A Helical Minibinder for an Acyl Carrier Protein

A serine near the start of a helix is the signature residue of this site, since acyl carrier proteins typically carry their phosphopantetheine arm on such a serine. The target was the acyl carrier protein from Sorangiineae bacterium MSr11954, possibly one domain of a longer protein, and the binder had 90 residues.

Target sequence: MASENDILSVVREIVRGTLKGDMLEDDADIFDAGATSLTVVDLQLQLEERLNRRAPTHRLMASPSIQGWATIYSSAQAGPAT

Starting binder: MIEELRKAFEEFLENATDETRENAKKELKKVIADLRVNLKLKKVQERLIELLKEVIEMNLNFSKGSPYYKFSKDLMDEILKKLEEIKAAQ

Computed backbone of the complex, before any changes:
């Protein structure tokens, strides 16, 4: 099972890479950094594949930062079932 | 079919009411259903379409009072372009 620090590192890598924001802080709002709702879809696809788990879109959009997403994905069940 | 969705989005942008919101959702559902039935999409494309539908509906529902969910002309143009790209990938 991936650790919370491992998940944070993956989320940080994918978010910073997609937004081209090497200096984006973990608590920074990704929409302020240039993300759109379509960016969220692209990030979700990458994270689902990389982490082998899904998170509800409404939670991700309600907590739109590297740290917020890492917390959400850390509590998510591995795989598409339950 | 995408042109009807564009018109529904434009009407919602000009006057965001329950009627224009529901019509935009109705036209969106038609485009999504057409993509799923007529293009025999792969699993990755099906997940993309599912996520697009969720995000678009959230933006249509939260047009008031939320900077994250405001439906704009720029977002409309990006959505329609993405849907056309999915259709063309066949």
């Amino acid at each position: 099972m991936a650790s919370e620090n491992d998940i944070l590192s993956v989320v940080r890598e994918i978010v910073r890479g997609t937004l081209k924001g090497d200096m984006l802080e973990d608590d920074a709002d990704i929409f302020d950094a240039g993300a759109t709702s379509l960016t969220v879809v692209d990030l979700q696809l990458q994270l689902e594949e990389r982490l082998n788990r899904r998170a509800p879109t409404h939670r991700l959009m309600a907590s739109p930062s590297i740290q917020g997403w890492a917390t959400i994905y850390s509590s998510a069940q591995a795989g598409p079932a339950t | 079919m995408i042109e009807e969705l564009r018109k529904a989005f434009e009407e919602f942008l000009e006057n965001a009411t329950d009627e224009t919101r529901e019509n935009a959702k109705k036209e969106l559902k038609k485009v999504i259903a057409d993509l799923r039935v007529n293009l025999k999409l792969k699993k990755v494309q099906e997940r993309l379409i599912e996520l697009l539908k969720e995000v678009i509906e959230m933006n249509l529902n939260f047009s008031k009072g939320s900077p994250y969910y405001k439906f704009s002309k720029d977002l409309m143009d990006e959505i329609l372009k993405k849907l056309e790209e999915i259709k063309a990938a066949q």

That serine, S37, lay among the target's hydrophobic L38, V41 and L45 and acidic D42 and E48, with R54, T57, H58 and M61 nearby. The starting binder met this surface mainly through its third helix, using R47, L48, L51, E54, V55, M58 and N59. All structures here were computed, and every gain or loss in binding reflects how a model rated the predicted interface, with nothing measured. Each design altered the running best, initially the starting binder, and all changes use binder positions.

The first design changed E to V at position 54, M to W at position 58 and E to T at position 78, and was predicted to weaken binding greatly. E54 had hydrogen-bonded to the target's T57, M58 had rested on its T57, H58 and M61, and E78, in helix 4, had grazed its T36 and L38. Valine cannot make that hydrogen bond and tryptophan may have been too bulky, but no reliable placement of the binder emerged to test either idea.

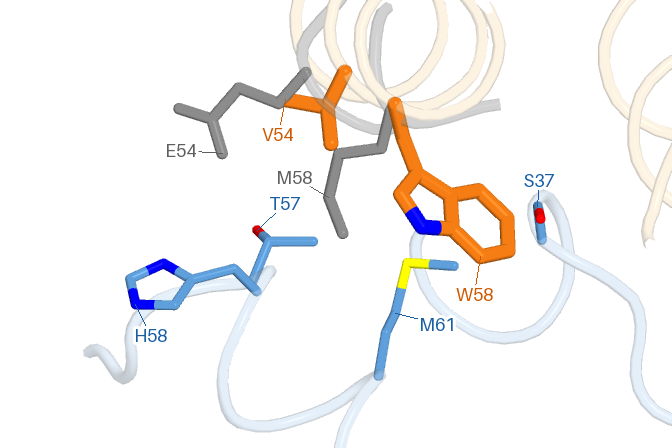
M to W at position 58 and E to V at position 54 near target S37, T57, H58 and M61, with old side chains gray, new ones orange and target residues blue. The close-ups each come from a single predicted structure, whose polar contacts are dashed; the text goes by what most predictions agree on, which may be fewer bonds.

Changing N to L at position 59 and Y to F at position 69 was strongly disfavored by the calculation. The model could not dock this binder with confidence. N59 had hydrogen-bonded to the target's S37, whereas Y69 sat in a loop without consistent contact. Leaving the serine without its polar partner seems the likelier cause.

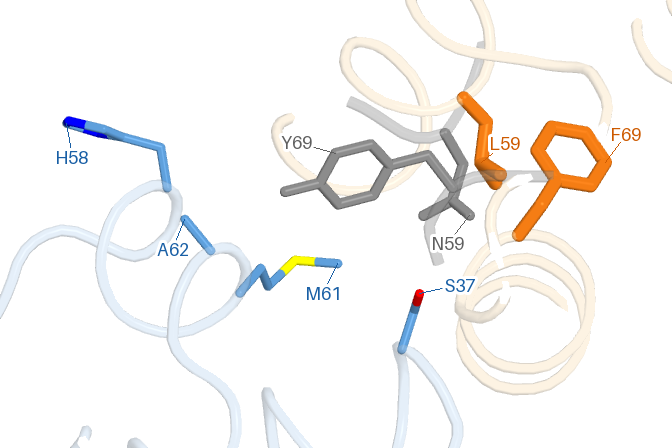
N to L at position 59 and Y to F at position 69, with target S37, H58, M61 and A62.

The next design, L to I at position 51 with V to L at position 55, was expected to reduce affinity. I51 kept leucine's contacts with the target's V41 and Q44 but lost L45, and L55 gave up valine's hold on S37 and V41. The binder's L75 reached S37, but N59 lost its bond there and M58 left the target's M61. Even similar hydrophobic side chains differ in branching and reach, which may have shifted the helix.

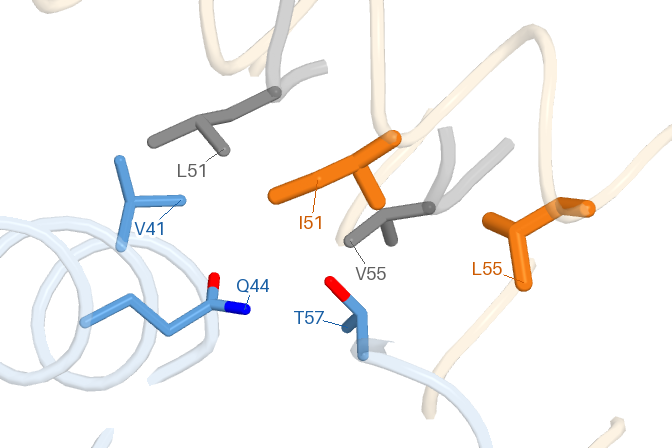
L to I at position 51 and V to L at position 55, with target V41, Q44 and T57.

With R to E at position 47 and M to H at position 58, the design was far inferior by the score. R47 had lain against the target's L45 and R54 and formed a salt bridge with its E48. Glutamate would put like charges together there, while histidine would make position 58 more polar. The binding geometry was too uncertain to apportion blame.

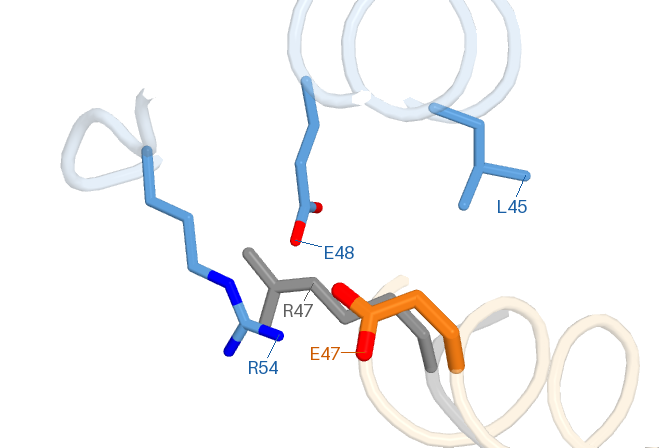
R to E at position 47, beside target L45, E48 and R54.

R to K at position 47, paired with G to D at position 65, was predicted to weaken binding severely, leaving no dependable pose. Lysine kept the charge facing the target's E48, but lacks arginine's flat, broad guanidinium group. G65 had no lasting target contact, although replacing a loop glycine can strain a backbone, so either change could have mattered.

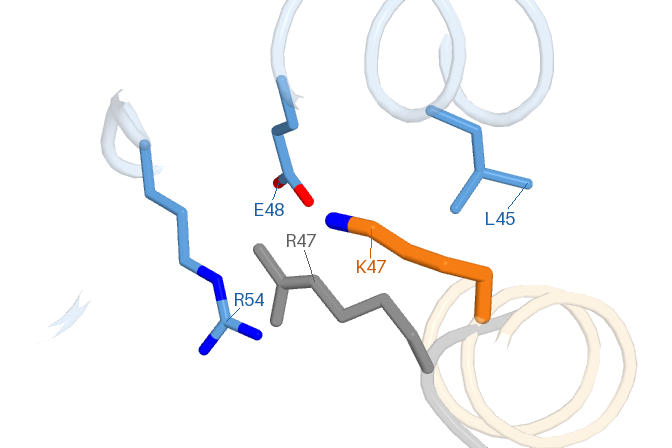
R to K at position 47, near target L45, E48 and R54.

Another design combined R to L at position 47, L to F at position 51 and E to D at position 54. It was expected to reduce affinity sharply, and its placement was unresolved. Leucine could not pair with the target's E48, phenylalanine added bulk where L51 had fitted against V41, Q44 and L45, and aspartate shortened the reach toward T57. Any of these might have unsettled helix 3.

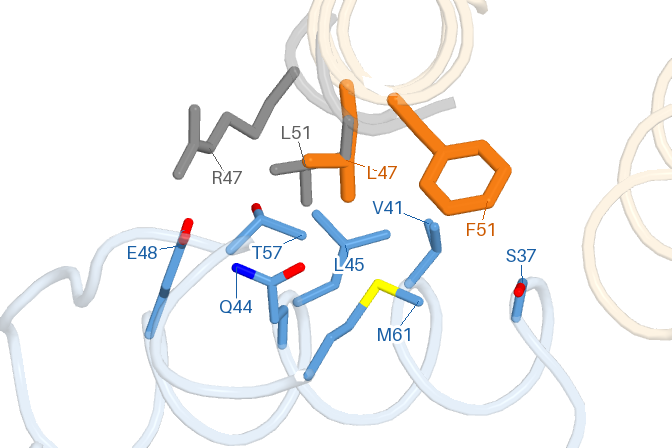
L to F at position 51 and R to L at position 47, with target residues including V41, Q44, L45 and E48.

The calculation also weighed L to M at position 51 with Y to V at position 69, and heavily disfavored the pair. No trustworthy complex resulted. Flexible methionine may have fitted the target's V41, Q44 and L45 less snugly than leucine, or losing the aromatic ring at 69 may have disturbed the binder's loop.

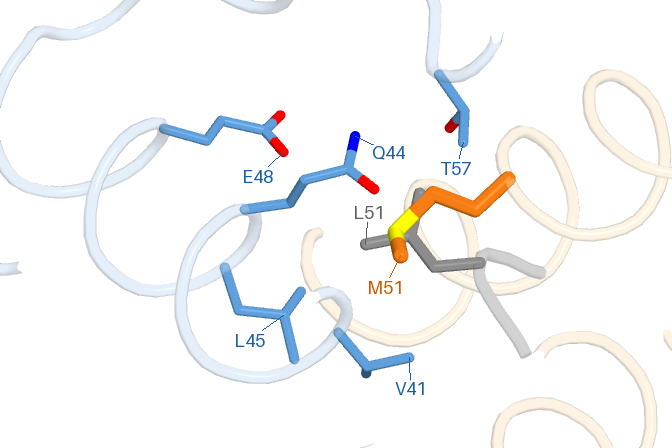
L to M at position 51, facing target V41, Q44, L45, E48 and T57.

Changing L to I at position 52 and M to L at position 58 was predicted to strengthen binding, and this design became the running best. L52 had only brushed the target's L38 and V41, whereas I52 settled against V41. L58 retained methionine's contacts with T57, H58 and M61, and the binder's L75 came to rest on S37. Closer hydrophobic packing plausibly helped, though neither change was tested alone.

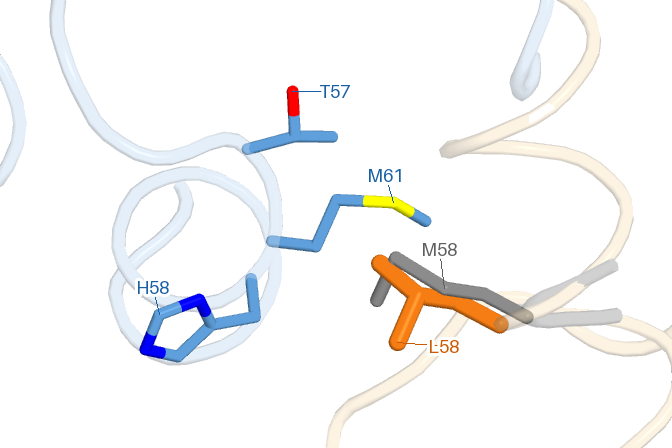
M to L at position 58, against target T57, H58 and M61.

N to S at position 61 and I to V at position 79 together were superior by the score, and both were carried forward. Position 61 had no persistent target contact before or after, and in helix 4 the smaller V79 leaned on the target's L38 just as I79 had. The contacts did not explain the gain.

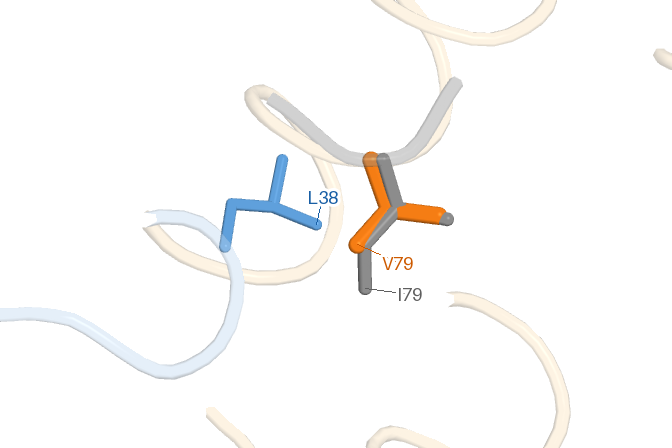
I to V at position 79, next to target L38.

A design with R to E at position 47 and E to H at position 54 was expected to reduce affinity drastically. The model found no convincing arrangement. As before, glutamate at 47 would replace attraction to the target's E48 with repulsion, apparently uncompensated by the nearby target R54. Histidine also removed the carboxylate that had bonded to T57.

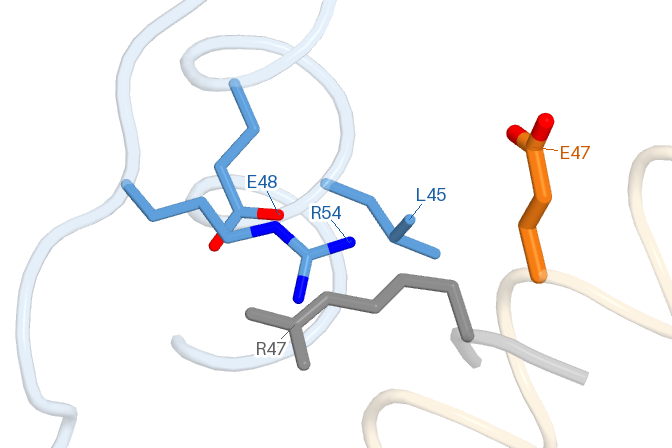
R to E at position 47, with target L45, E48 and R54.

L to Q at position 51, made alongside E to T at position 78, was predicted to weaken binding substantially. Q51 still touched the target's V41 and formed hydrogen bonds to Q44 and T57, but left L45, while the binder's I52 lost V41. E78 had by now acquired a hydrogen bond to the target's T36; T78 lacked it and kept only the contact with L38. New hydrogen bonds apparently could not repay these losses, a reminder that polar groups must give up water to make them.

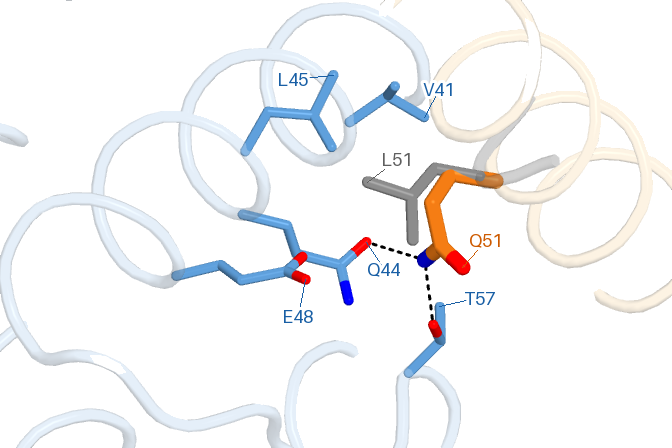
L to Q at position 51, among target V41, Q44, L45, E48 and T57.

Next came L to A at position 35, N to G at position 59 and E to S at position 78, a design far inferior by the score and without a credible pose. It removed the side chains that had hydrogen-bonded to the target's S37 and T36. L35, in helix 2, had no regular target contact, but shrinking it could have loosened the binder's fold, as could placing glycine in helix 3.

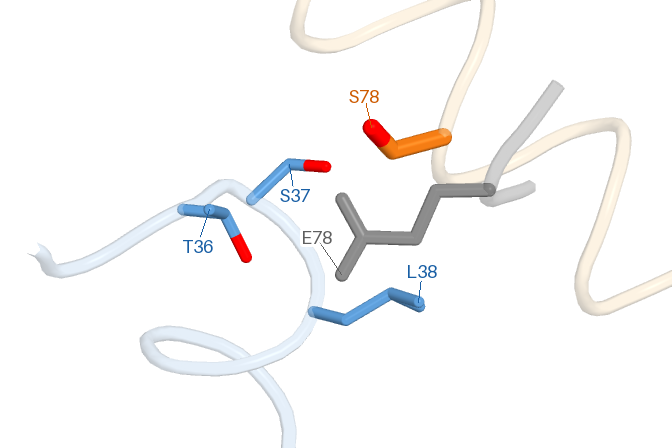
E to S at position 78, near target T36, S37 and L38.

The combination of L to R at position 48, F to A at position 62 and G to S at position 65 was expected to enhance affinity, and became the running best. R48 preserved leucine's packing on the target's L45 and added a salt bridge to D42. Arginine suits such a boundary, with a hydrocarbon stem and a charged tip. The binder's I52 and K82 gained contact with L38, while V55 lost a contact with M61. Neither loop position engaged the target before or after, so the salt bridge was the most visible explanation, though indirect loop effects remained possible.

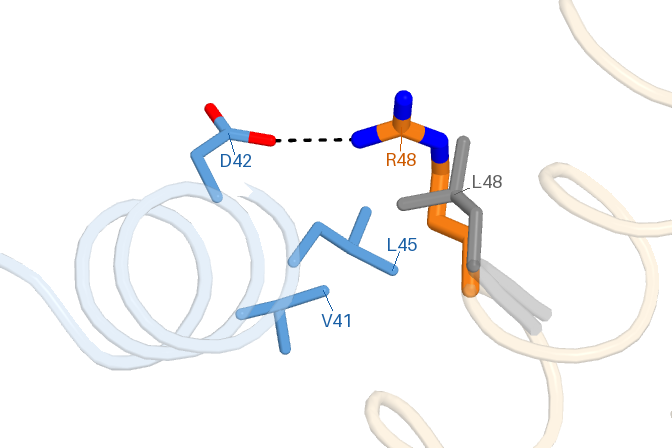
L to R at position 48, beside target V41, D42 and L45.

I to V at position 56 with N to Q at position 59 was disfavored by the calculation. V56 lost isoleucine's faint contact with the target's S37. Q59 kept the hydrogen bond to S37 and, along with the binder's V55, reached M61, but V79 came off L38. The longer amide may have nudged the binder away from that leucine.

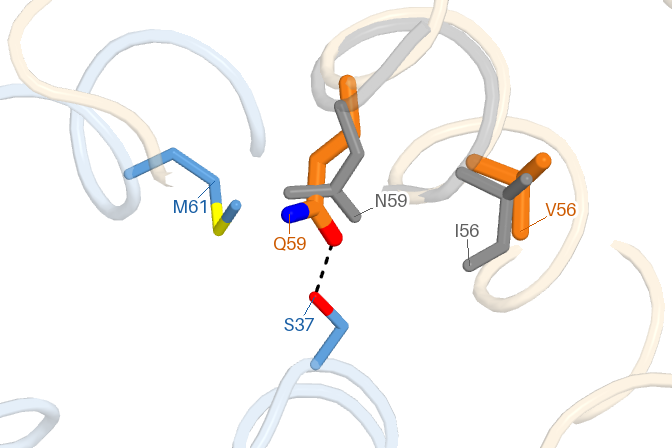
N to Q at position 59 and I to V at position 56, with target S37 and M61.

Changing R to L at position 48 and L to I at position 75 was predicted to weaken binding. L48 still lay on the target's L45, but the salt bridge to D42 was gone, and I75 only skimmed S37, where L75 had packed. This supported a role for arginine at 48 without isolating it.

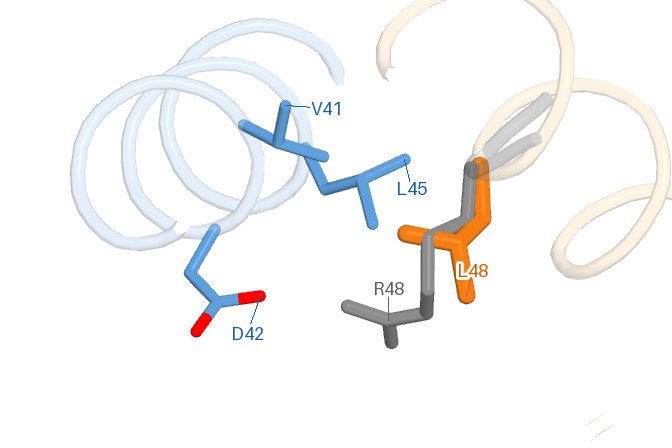
R to L at position 48, near target V41, D42 and L45.

R to K at position 47 and Y to L at position 68 gave a design inferior by the score. K47 lost arginine's salt bridge with the target's E48 and scarcely reached L45. In the loop, L68 found the target's F31, M61 and A62, where tyrosine had made no stable contact, and the binder's E54 paired with the target's R54. However, L58 left M61 and Y69 lost a contact it had acquired with F31. The gains seemingly did not offset the losses.

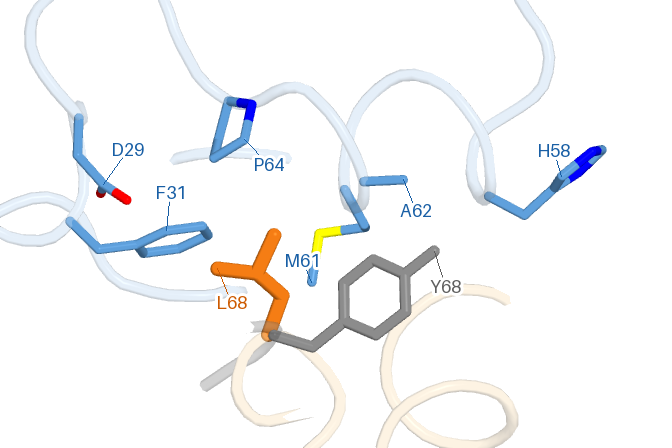
Y to L at position 68, with target residues including F31, H58, M61 and A62.

A design carrying R to K at position 47, I to L at position 52 and E to S at position 78 was expected to reduce affinity greatly. Here lysine kept the salt bridge to the target's E48 but no longer packed on L45 or R54. L52 retained V41 and lost L38, S78 kept L38 and lost T36, and the binder's V79 slipped off L38. Charge alone apparently did not reproduce arginine's role, although the other losses probably contributed too.

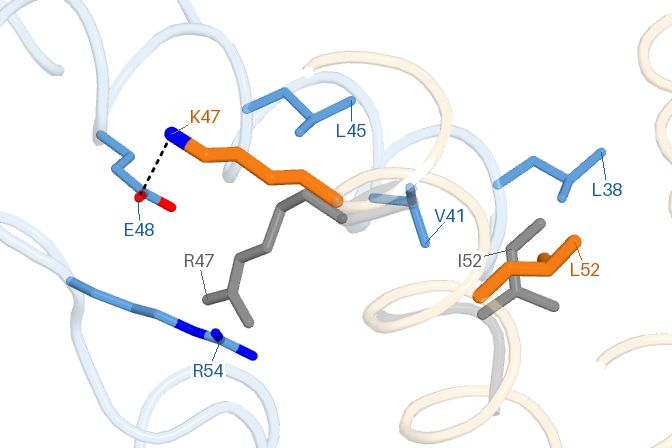
R to K at position 47 and I to L at position 52, with target L38, V41, L45, E48 and R54.

The best design overall carried R48, I52, L58, S61, A62, S65 and V79. It was far superior to the start by the score, and its interface was predicted with confidence.

Final binder: MIEELRKAFEEFLENATDETRENAKKELKKVIADLRVNLKLKKVQERRIELIKEVIELNLSASKSSPYYKFSKDLMDEVLKKLEEIKAAQ

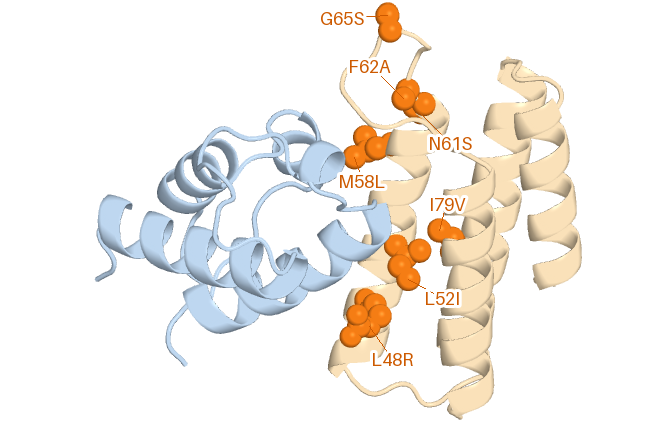
The final complex, with the target pale blue, the binder pale orange and side chains that differ from the start as orange spheres.

Because changes always came in groups, the preferences for individual positions are inferences. The predictions favored a closely fitted hydrophobic stripe on binder helix 3: L51 against the target's V41, Q44 and L45, I52 against L38 and V41, V55 against S37 and V41, and L58 against T57, H58 and M61. Beside it they favored arginines at 47 and 48, which covered the target's L45 while pairing with E48 and D42, respectively. They also favored polar side chains of the right length, with binder E54, N59 and E78 bonding to target T57, S37 and T36. From helix 4, L75 covered the target's S37 and V79 and K82 flanked its L38, while the binder's loop residue Y69 rested on F31.

The predictions went against every design that replaced R47, even with lysine, or altered L51, even to another hydrophobic residue. They likewise disfavored designs with tryptophan or histidine at 58, or with any tested replacement of E54, N59 or E78. On this target, the calculations favored preserving those contacts over trading them for new ones.